# Reading a nanobody interface on glycine cleavage system H protein

A lysine on an exposed loop is the signature of glycine cleavage system H protein, where it carries the lipoyl cofactor. This protein was the target, and the binder was a nanobody. Everything said here about structure and binding came from computational prediction rather than measurement.

Target: MALIKYTEDHEYISVEDGVGTIGITDYAQGKLGDVTFVELPKIGEKVKQGQPIAVVESVKAASDIYSPVSGEVVEINEILNDKPELINQEPEAGAWIYKLTLSDVAELDKLMDQDAYLAYASAEG

Starting nanobody: QVQLVESGGALVQPGGSLRLSCAASGFTISFHSMRWYRQAPGKEREWVAGMTAIYGSTSYEDSVKGRFTISRDDARNTVYLQMNSLKPEDTAVYYCNVKRVEEYWGQGTQVTVSS

Computed backbone of the complex, before any changes:
Amino acid sequence: MALIKYTEDHEYISVEDGVGTIGITDYAQGKLGDVTFVELPKIGEKVKQGQPIAVVESVKAASDIYSPVSGEVVEINEILNDKPELINQEPEAGAWIYKLTLSDVAELDKLMDQDAYLAYASAEG
Amino acid sequence: QVQLVESGGALVQPGGSLRLSCAASGFTISFHSMRWYRQAPGKEREWVAGMTAIYGSTSYEDSVKGRFTISRDDARNTVYLQMNSLKPEDTAVYYCNVKRVEEYWGQGTQVTVSS
Repeated sequence: MALIKYTEDHEYISVEDGVGTIGITDYAQGKLGDVTFVELPKIGEKVKQGQPIAVVESVKAASDIYSPVSGEVVEINEILNDKPELINQEPEAGAWIYKLTLSDVAELDKLMDQDAYLAYASAEG
Repeated sequence: QVQLVESGGALVQPGGSLRLSCAASGFTISFHSMRWYRQAPGKEREWVAGMTAIYGSTSYEDSVKGRFTISRDDARNTVYLQMNSLKPEDTAVYYCNVKRVEEYWGQGTQVTVSS
């Protein structure tokens, strides 16, 4: 079963077998508006928790995506090169952005579970 | 043309505080993620802090969490880095950065933490 965690920066990570699948939440895509471009990371790229690793650009903004955990990128969702609007349609499903191998599993303990995240996002408006 | 101009770097004693400014022109900072990097002598440039577009979520490199705070003033089109509890390890040139289609850097401002 996958463990799902969230950040205050509106990223999610779904962890299974030491591999995390990362994207942005439905709340985040709604705030950004119509997505027109996604700058994907490169396979093999190493990142520390909280560092910028990808960019989502919409009609009104271009925003960094921060990594929820430290790790190494092993897969990218190349569908987003052709269909960036999938971020708006299926942000927490088909529009995952990248996958990484976790280098420090303990970092997950600092992240929110779904109930905590929904309360947090609801309080932001 | 996009320009980023950092200021506020100085010599301070350990435990001291500084506030860096990055005045931006040629774009509206609230629609772009703004970042601070630093480069110590003989080391690679490293990311320090960032603020996302629109909703303004902030993120920090581990060694500065709780000591540094990134903020922005949309009316002045300026990004700040408040640095508290400074350590000798924080000695570096600090750079403001924005990435759109292209990546833009300021000239940097020197921070030196020494007794």

Numbering runs sequentially along each chain, not by an antibody scheme. A script made each mutant by editing the working design, the best binder up to that point. CDR1, CDR2 and CDR3 are the nanobody's binding loops.

## 1. Positions 31, 55 and 101

The edits were phenylalanine 31 to isoleucine, tyrosine 55 to phenylalanine and valine 101 to lysine. Phe31 (CDR1) had a backbone hydrogen bond with target Ala62, Tyr55 (CDR2) lay against target His10 and Lys31, and Val101 (CDR3) had no lasting contact. Together the edits left a stronger predicted binder, which became the working design.

Ile31 kept the bond and added contact with target Ala61, while the Lys101 backbone bonded to target Glu57. Phe55 also reached Tyr27 and Ala28 on a target helix, a patch that plausibly suited a nonpolar ring. No edit could be credited individually.

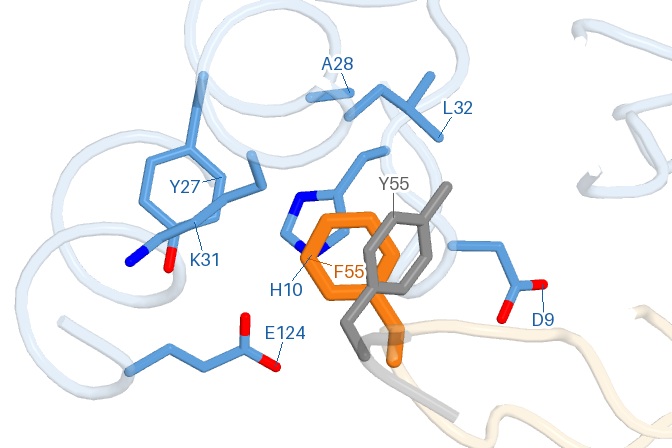
Tyrosine 55 to phenylalanine near target His10, Tyr27, Ala28 and Lys31, with the old side chain gray, the new one orange and target residues blue. These views use one predicted model apiece and draw its polar contacts as dashes; only those that persist from model to model count as bonds in the text.

## 2. Positions 31, 59 and 100

This mutant combined isoleucine 31 to leucine, serine 59 to aspartate and arginine 100 to isoleucine. Ile31 touched target Ala61 and Ala62, Ser59 (CDR2) bonded to the target's Gly50 backbone and rested on Tyr66, and Arg100 (CDR3) only grazed the target. Of the two, the working design was by far the better predicted binder.

Leu31 lost the Ala61 contact, Ile100 found no steady partner, and Asp59 gave up the hydrogen bond while sitting near target Asp9. Charge repulsion may have contributed.

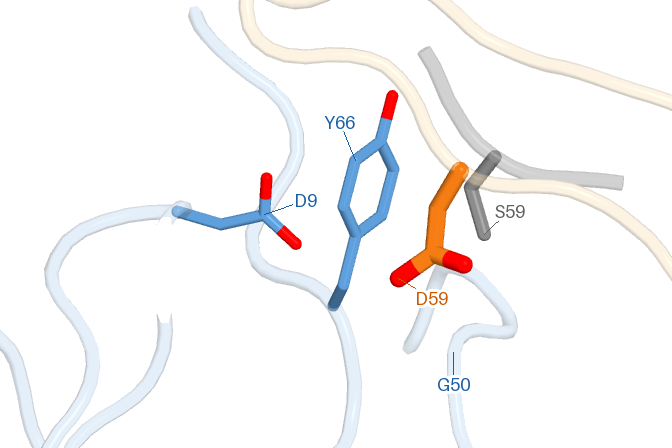
Serine 59 to aspartate near target Asp9, Gly50 and Tyr66.

## 3. Positions 33, 57 and 59

Here the edits were serine 33 to threonine, serine 57 to leucine and serine 59 to glutamine. Ser33 (CDR1) hydrogen-bonded along the target strand from Ala62 to Asp64, Ser57 (CDR2) to target Asp9, and Ser59 to target Gly50. The mutant seemed, in prediction, to bind far less strongly than the working design.

No reliable complex emerged. Enlarging three small contact residues may have crowded the interface.

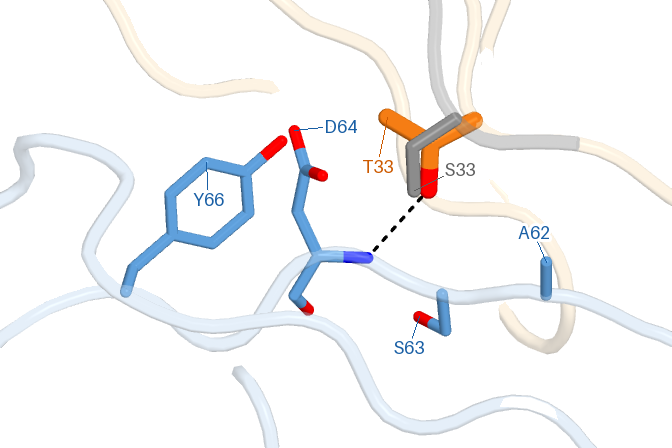
Serine 33 to threonine near target Ala62, Ser63 and Asp64.

## 4. Positions 50, 54 and 59

CDR2 received glycine 50 to proline, isoleucine 54 to proline and serine 59 to asparagine. The binder's Gly50 backbone bonded to target Tyr66, Ile54 touched target Leu32 and Ala61, and Ser59 bonded to target Gly50. With these edits, predicted binding fell steeply.

The binder could not be placed with confidence. Proline restricts the backbone and lacks an amide hydrogen, so the loop may have been distorted.

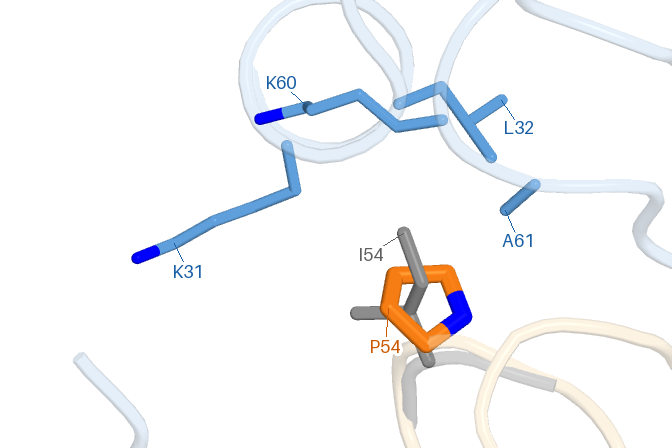
Isoleucine 54 to proline near target Leu32 and Ala61.

## 5. Position 33

The edit was serine 33 to glutamate, at the residue nestled against target Ser63 and Asp64. It left a much weaker predicted binder.

The model settled on no dependable arrangement. A long acidic side chain probably fitted poorly so close to the strand and to the negative charge of Asp64.

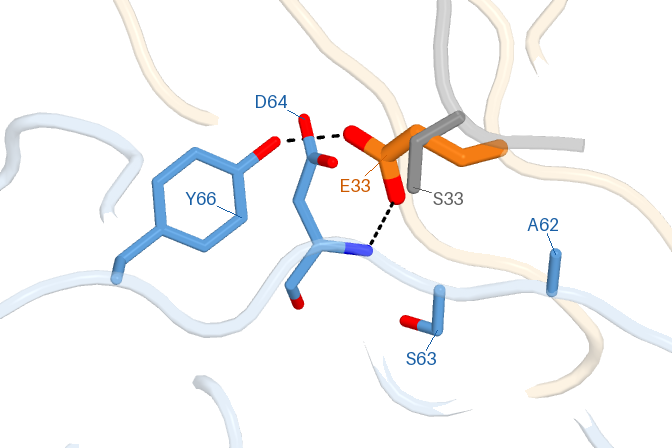
Serine 33 to glutamate near target Ala62, Ser63 and Asp64.

## 6. Position 35

Next came arginine 35 to asparagine in CDR1. Arg35 lay on target Pro52 and formed a salt bridge, a pairing of opposite charges, with target Asp64. Between mutant and working design, the prediction strongly favored the working design.

The mutant's placement was uncertain. Short, neutral asparagine could not supply the salt bridge, which likely mattered.

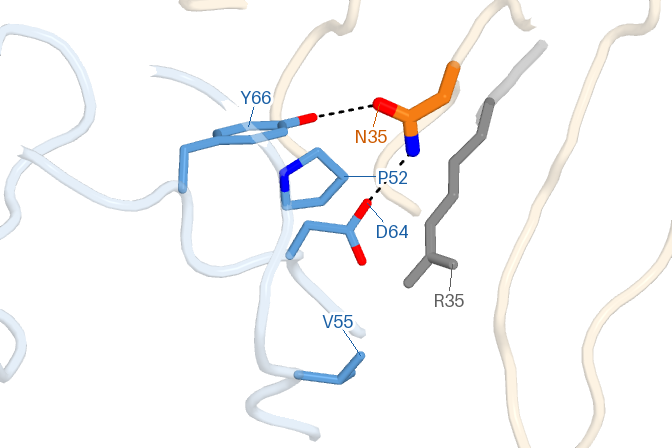
Arginine 35 to asparagine near target Pro52 and Asp64.

## 7. Position 59

Serine 59 to aspartate was now made alone, replacing the hydroxyl beside target Gly50 and Tyr66. The modelled mutant appeared to bind much less strongly than the working design.

Asp59 still touched both residues but lost the hydrogen bond and again approached target Asp9. This edit alone sufficed for a large loss, probably through repulsion as well as the missing bond.

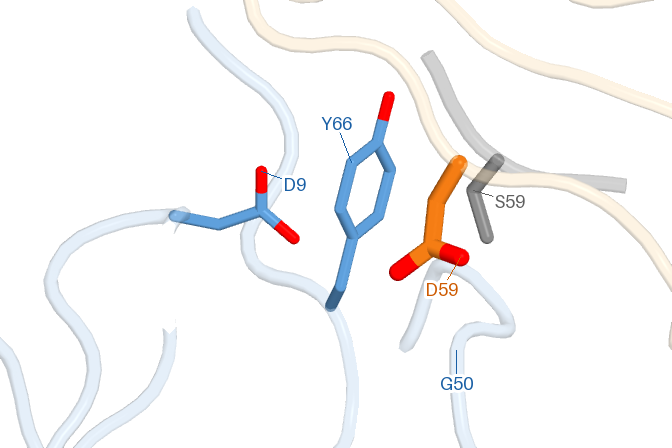
Serine 59 to aspartate near target Asp9, Gly50 and Tyr66.

## 8. Position 57

The edit serine 57 to threonine altered a residue that touched and hydrogen-bonded to target Asp9. When it was applied, predicted binding went up, and this mutant became the working design.

Thr57 kept both interactions, and the binder's Thr52 now also bonded to Asp9, although Ile54 lost touch with target Leu32. Threonine retains the hydroxyl, and its extra methyl may have steadied the loop.

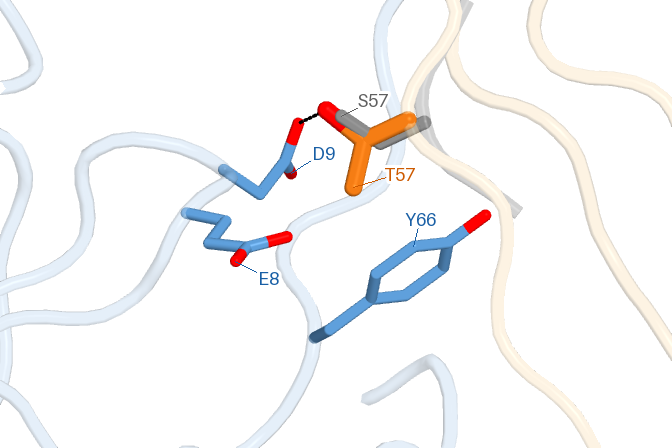
Serine 57 to threonine near target Glu8, Asp9 and Tyr66.

## 9. Position 59

Serine 59 to glycine removed the side chain that met target Gly50 and Tyr66. This left a weaker predicted binder.

Gly59 lost the hydrogen bond and merely brushed Tyr66. The penalty was milder than with aspartate, suggesting that the hydroxyl helped and that a negative charge did further harm.

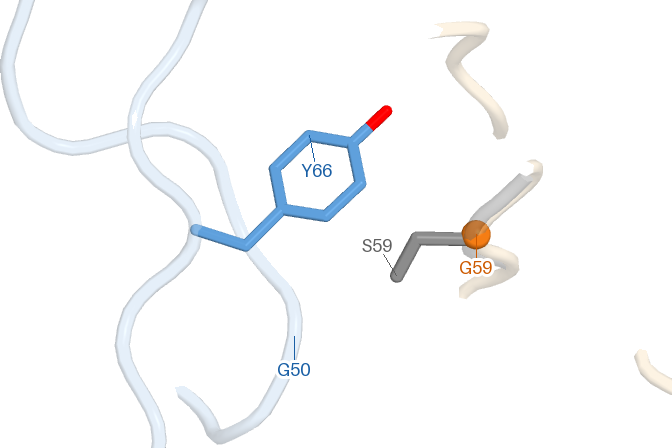
Serine 59 to glycine near target Gly50 and Tyr66.

## 10. Position 50

The edit was glycine 50 to tyrosine, where the binder's backbone bonded to target Tyr66. Of the two designs, the working design was expected to bind far better.

No convincing complex was found. With the backbone so near the target, there was probably no room for a ring.

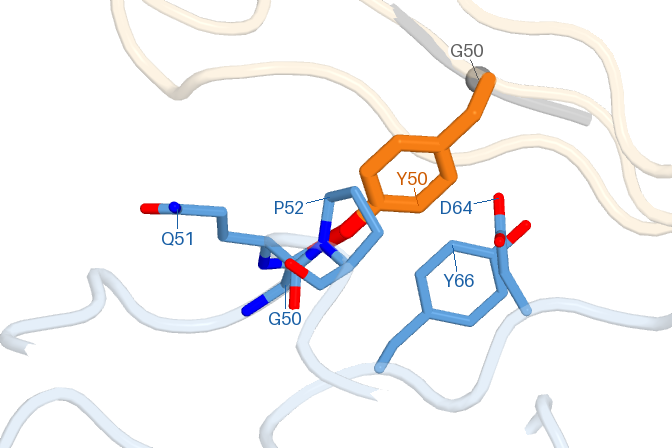
Glycine 50 to tyrosine near target Pro52, Asp64 and Tyr66.

## 11. Position 55

Phenylalanine 55 to leucine replaced the ring lying against target His10, Tyr27, Ala28 and Lys31. It seemed from the prediction that the mutant bound less strongly than the working design.

Leu55 no longer reached Ala28, and the binder's Thr52 lost hold of target Asp9. Leucine, though nonpolar, apparently filled the patch less well.

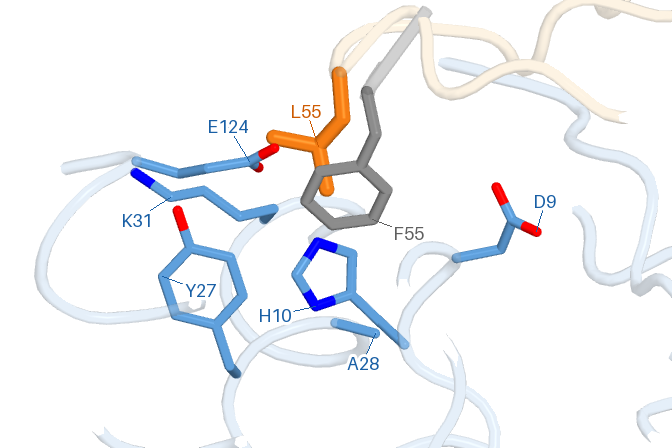
Phenylalanine 55 to leucine near target His10, Tyr27, Ala28 and Lys31.

## 12. Positions 33, 55 and 59

This mutant carried serine 33 to tyrosine, phenylalanine 55 to histidine and serine 59 to valine. The old residues met the target at the Ala62 strand, the Tyr27 patch and Gly50, respectively. With all three applied, computed binding dropped sharply.

The complex was too uncertain to read. Added bulk, a more polar ring and a lost hydroxyl were all plausible causes.

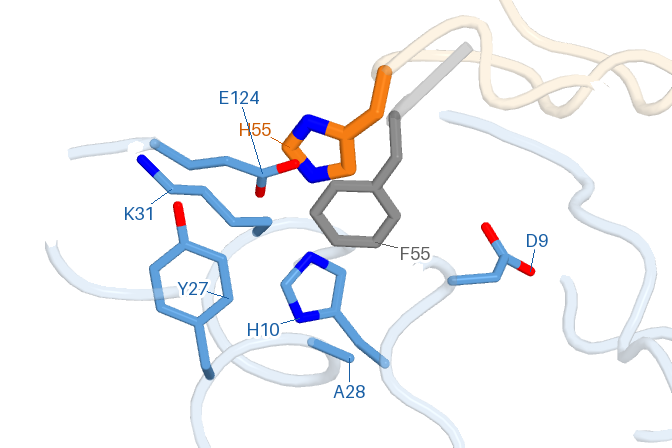
Phenylalanine 55 to histidine, laid onto the earlier design's pose, near target His10, Tyr27 and Lys31.

## 13. Positions 33, 52 and 57

The edits were serine 33 to glycine, threonine 52 to leucine and threonine 57 to isoleucine. Ser33 lay along target Ala62 to Asp64, both threonines bonded to target Asp9, and Thr52 (CDR2) also held target Tyr66. The combination left a far weaker predicted binder.

Gly33 kept only its backbone bond to Ala62. Leu52 touched Asp9, Asp64 and Tyr66, and Ile57 touched Asp9, but neither hydrogen-bonded. The binder's Gly50 and Met51 also lost their bonds to Tyr66, suggesting that the interface had shifted.

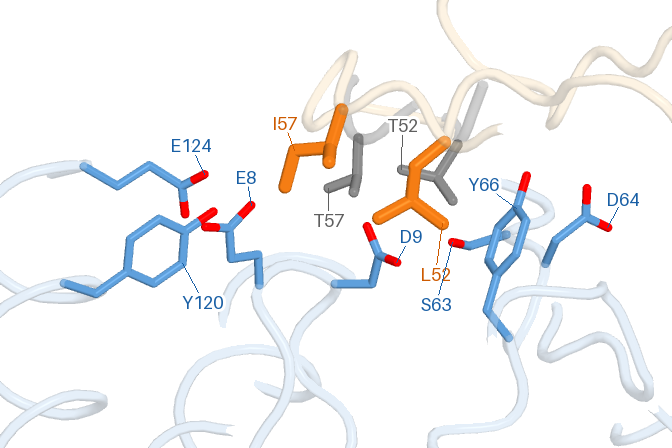
Threonine 52 to leucine and threonine 57 to isoleucine near target Asp9, Asp64 and Tyr66.

## 14. Positions 33, 55 and 100

Serine 33 to methionine came with phenylalanine 55 to glutamine and arginine 100 to threonine. Ser33 adjoined target Ser63, Phe55 covered the Tyr27 patch, and Arg100 skimmed target Phe37, Glu39 and Glu57. The working design was much the better of the two in prediction.

No trustworthy structure resulted. Crowding at 33 or polarity at 55 could have been responsible.

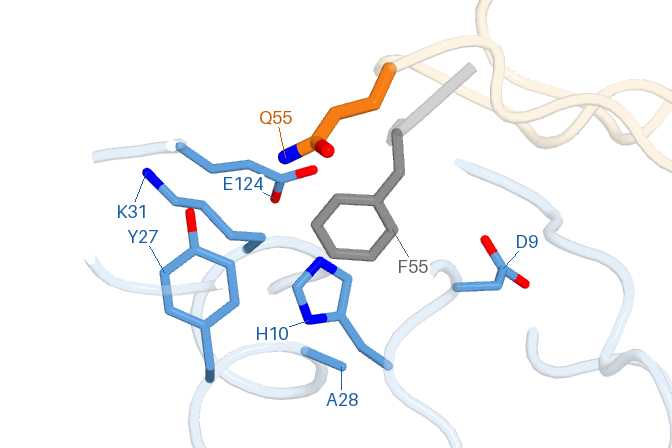
Phenylalanine 55 to glutamine, laid onto the earlier design's pose, near target His10, Tyr27 and Lys31.

## 15. Position 55

Phenylalanine 55 to histidine was tried alone, changing the ring beside target His10, Tyr27, Ala28 and Lys31. The mutant appeared, as modelled, to bind far less strongly than the working design.

Its position on the target was unresolved. Since leucine had cost less, nonpolar character seemed more important here than simply having a ring.

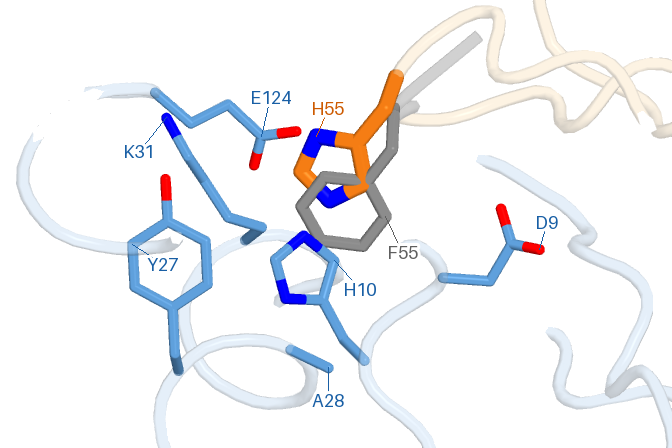
Phenylalanine 55 to histidine near target His10, Tyr27, Ala28 and Lys31.

## 16. Position 35

Arginine 35 to histidine changed the partner of target Pro52 and Asp64. With this edit, expected binding went down sharply.

The prediction gave no firm placement. Histidine is shorter and mostly uncharged at neutral pH, so it probably could not replace the salt bridge.

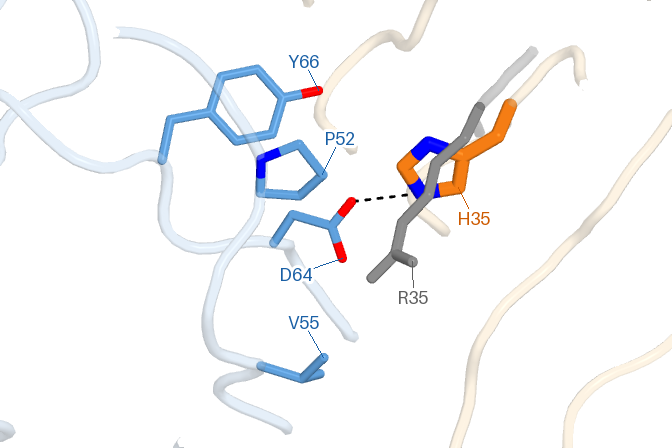
Arginine 35 to histidine near target Pro52 and Asp64.

## 17. Position 101

The edit was lysine 101 to tryptophan, at a residue then resting on target Phe37. It left a weaker predicted binder.

Trp101 lost that contact and only grazed target Glu57. A flexible, positive side chain may have better suited this acidic edge of the site.

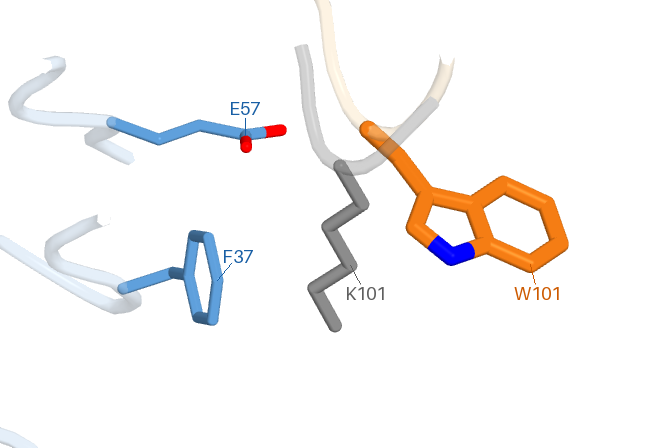
Lysine 101 to tryptophan near target Phe37 and Glu57.

## 18. Position 35

Arginine 35 to lysine exchanged one basic residue for another beside target Pro52 and Asp64. Of the two, the working design was the better predicted binder.

Lys35 kept the Pro52 contact and the salt bridge, and cost less than asparagine or histidine. The contacts did not explain the remaining gap, though arginine's broader charged group may have paired better with Asp64.

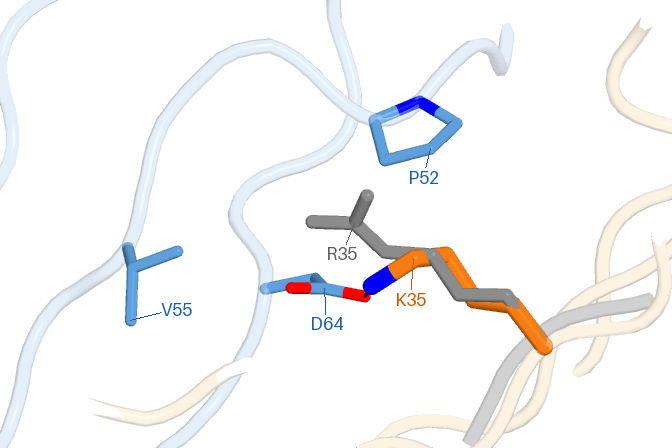
Arginine 35 to lysine near target Pro52, Val55 and Asp64.

## 19. Position 52

Threonine 52 to leucine was made alone, at a residue that touched and hydrogen-bonded to target Asp9 and Tyr66. It seemed that this mutant bound more strongly in prediction, and it became the working design.

Leu52 gave up those bonds but lay against Asp9, Asp64 and Tyr66, while Thr57 kept its bond to Asp9. Better filling of this space probably outweighed the lost bonds. The loss in mutant 13 therefore likely arose from the other edits or the combination.

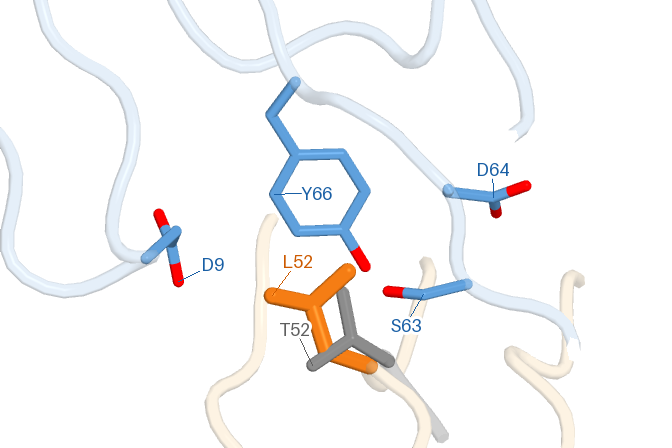
Threonine 52 to leucine near target Asp9, Asp64 and Tyr66.

## What the target wanted

Mutant 19 was the best design overall, predicted to bind far better than the start and with a confidently modelled interface. It carried Ile31, Leu52, Phe55, Thr57 and Lys101.

Final nanobody: QVQLVESGGALVQPGGSLRLSCAASGFTISIHSMRWYRQAPGKEREWVAGMLAIFGTTSYEDSVKGRFTISRDDARNTVYLQMNSLKPEDTAVYYCNVKRKEEYWGQGTQVTVSS

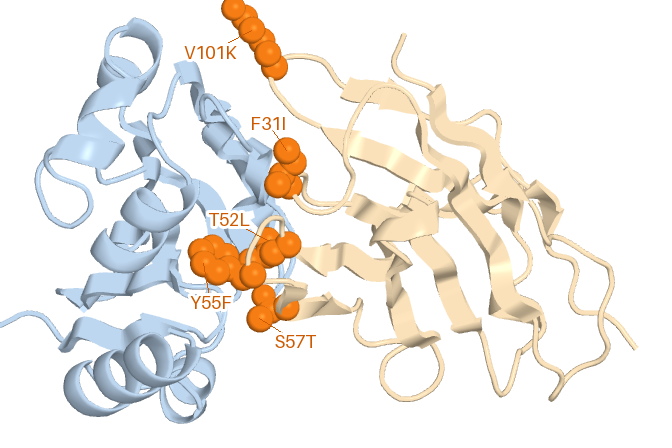
The final complex, with the target pale blue, the binder pale orange and side chains that differ from the start as orange spheres.

The predictions favored a close fit along the target strand from Ala62 to Tyr66, with serine at binder position 33, glycine at 50 and arginine at 35 to pair with target Asp64. They favored hydroxyls at 57 and 59, threonine for target Asp9 and serine for the target's Gly50 backbone. Nonpolar side chains did best at 52, with leucine against target Tyr66, and at 55, with phenylalanine on the patch around target Tyr27. At the edge, lysine was preferred to tryptophan at 101, while Ile31 was never tested alone.

The predictions argued against acids at 33 or 59, bulk at 50, a short neutral residue at 35 and histidine at 55.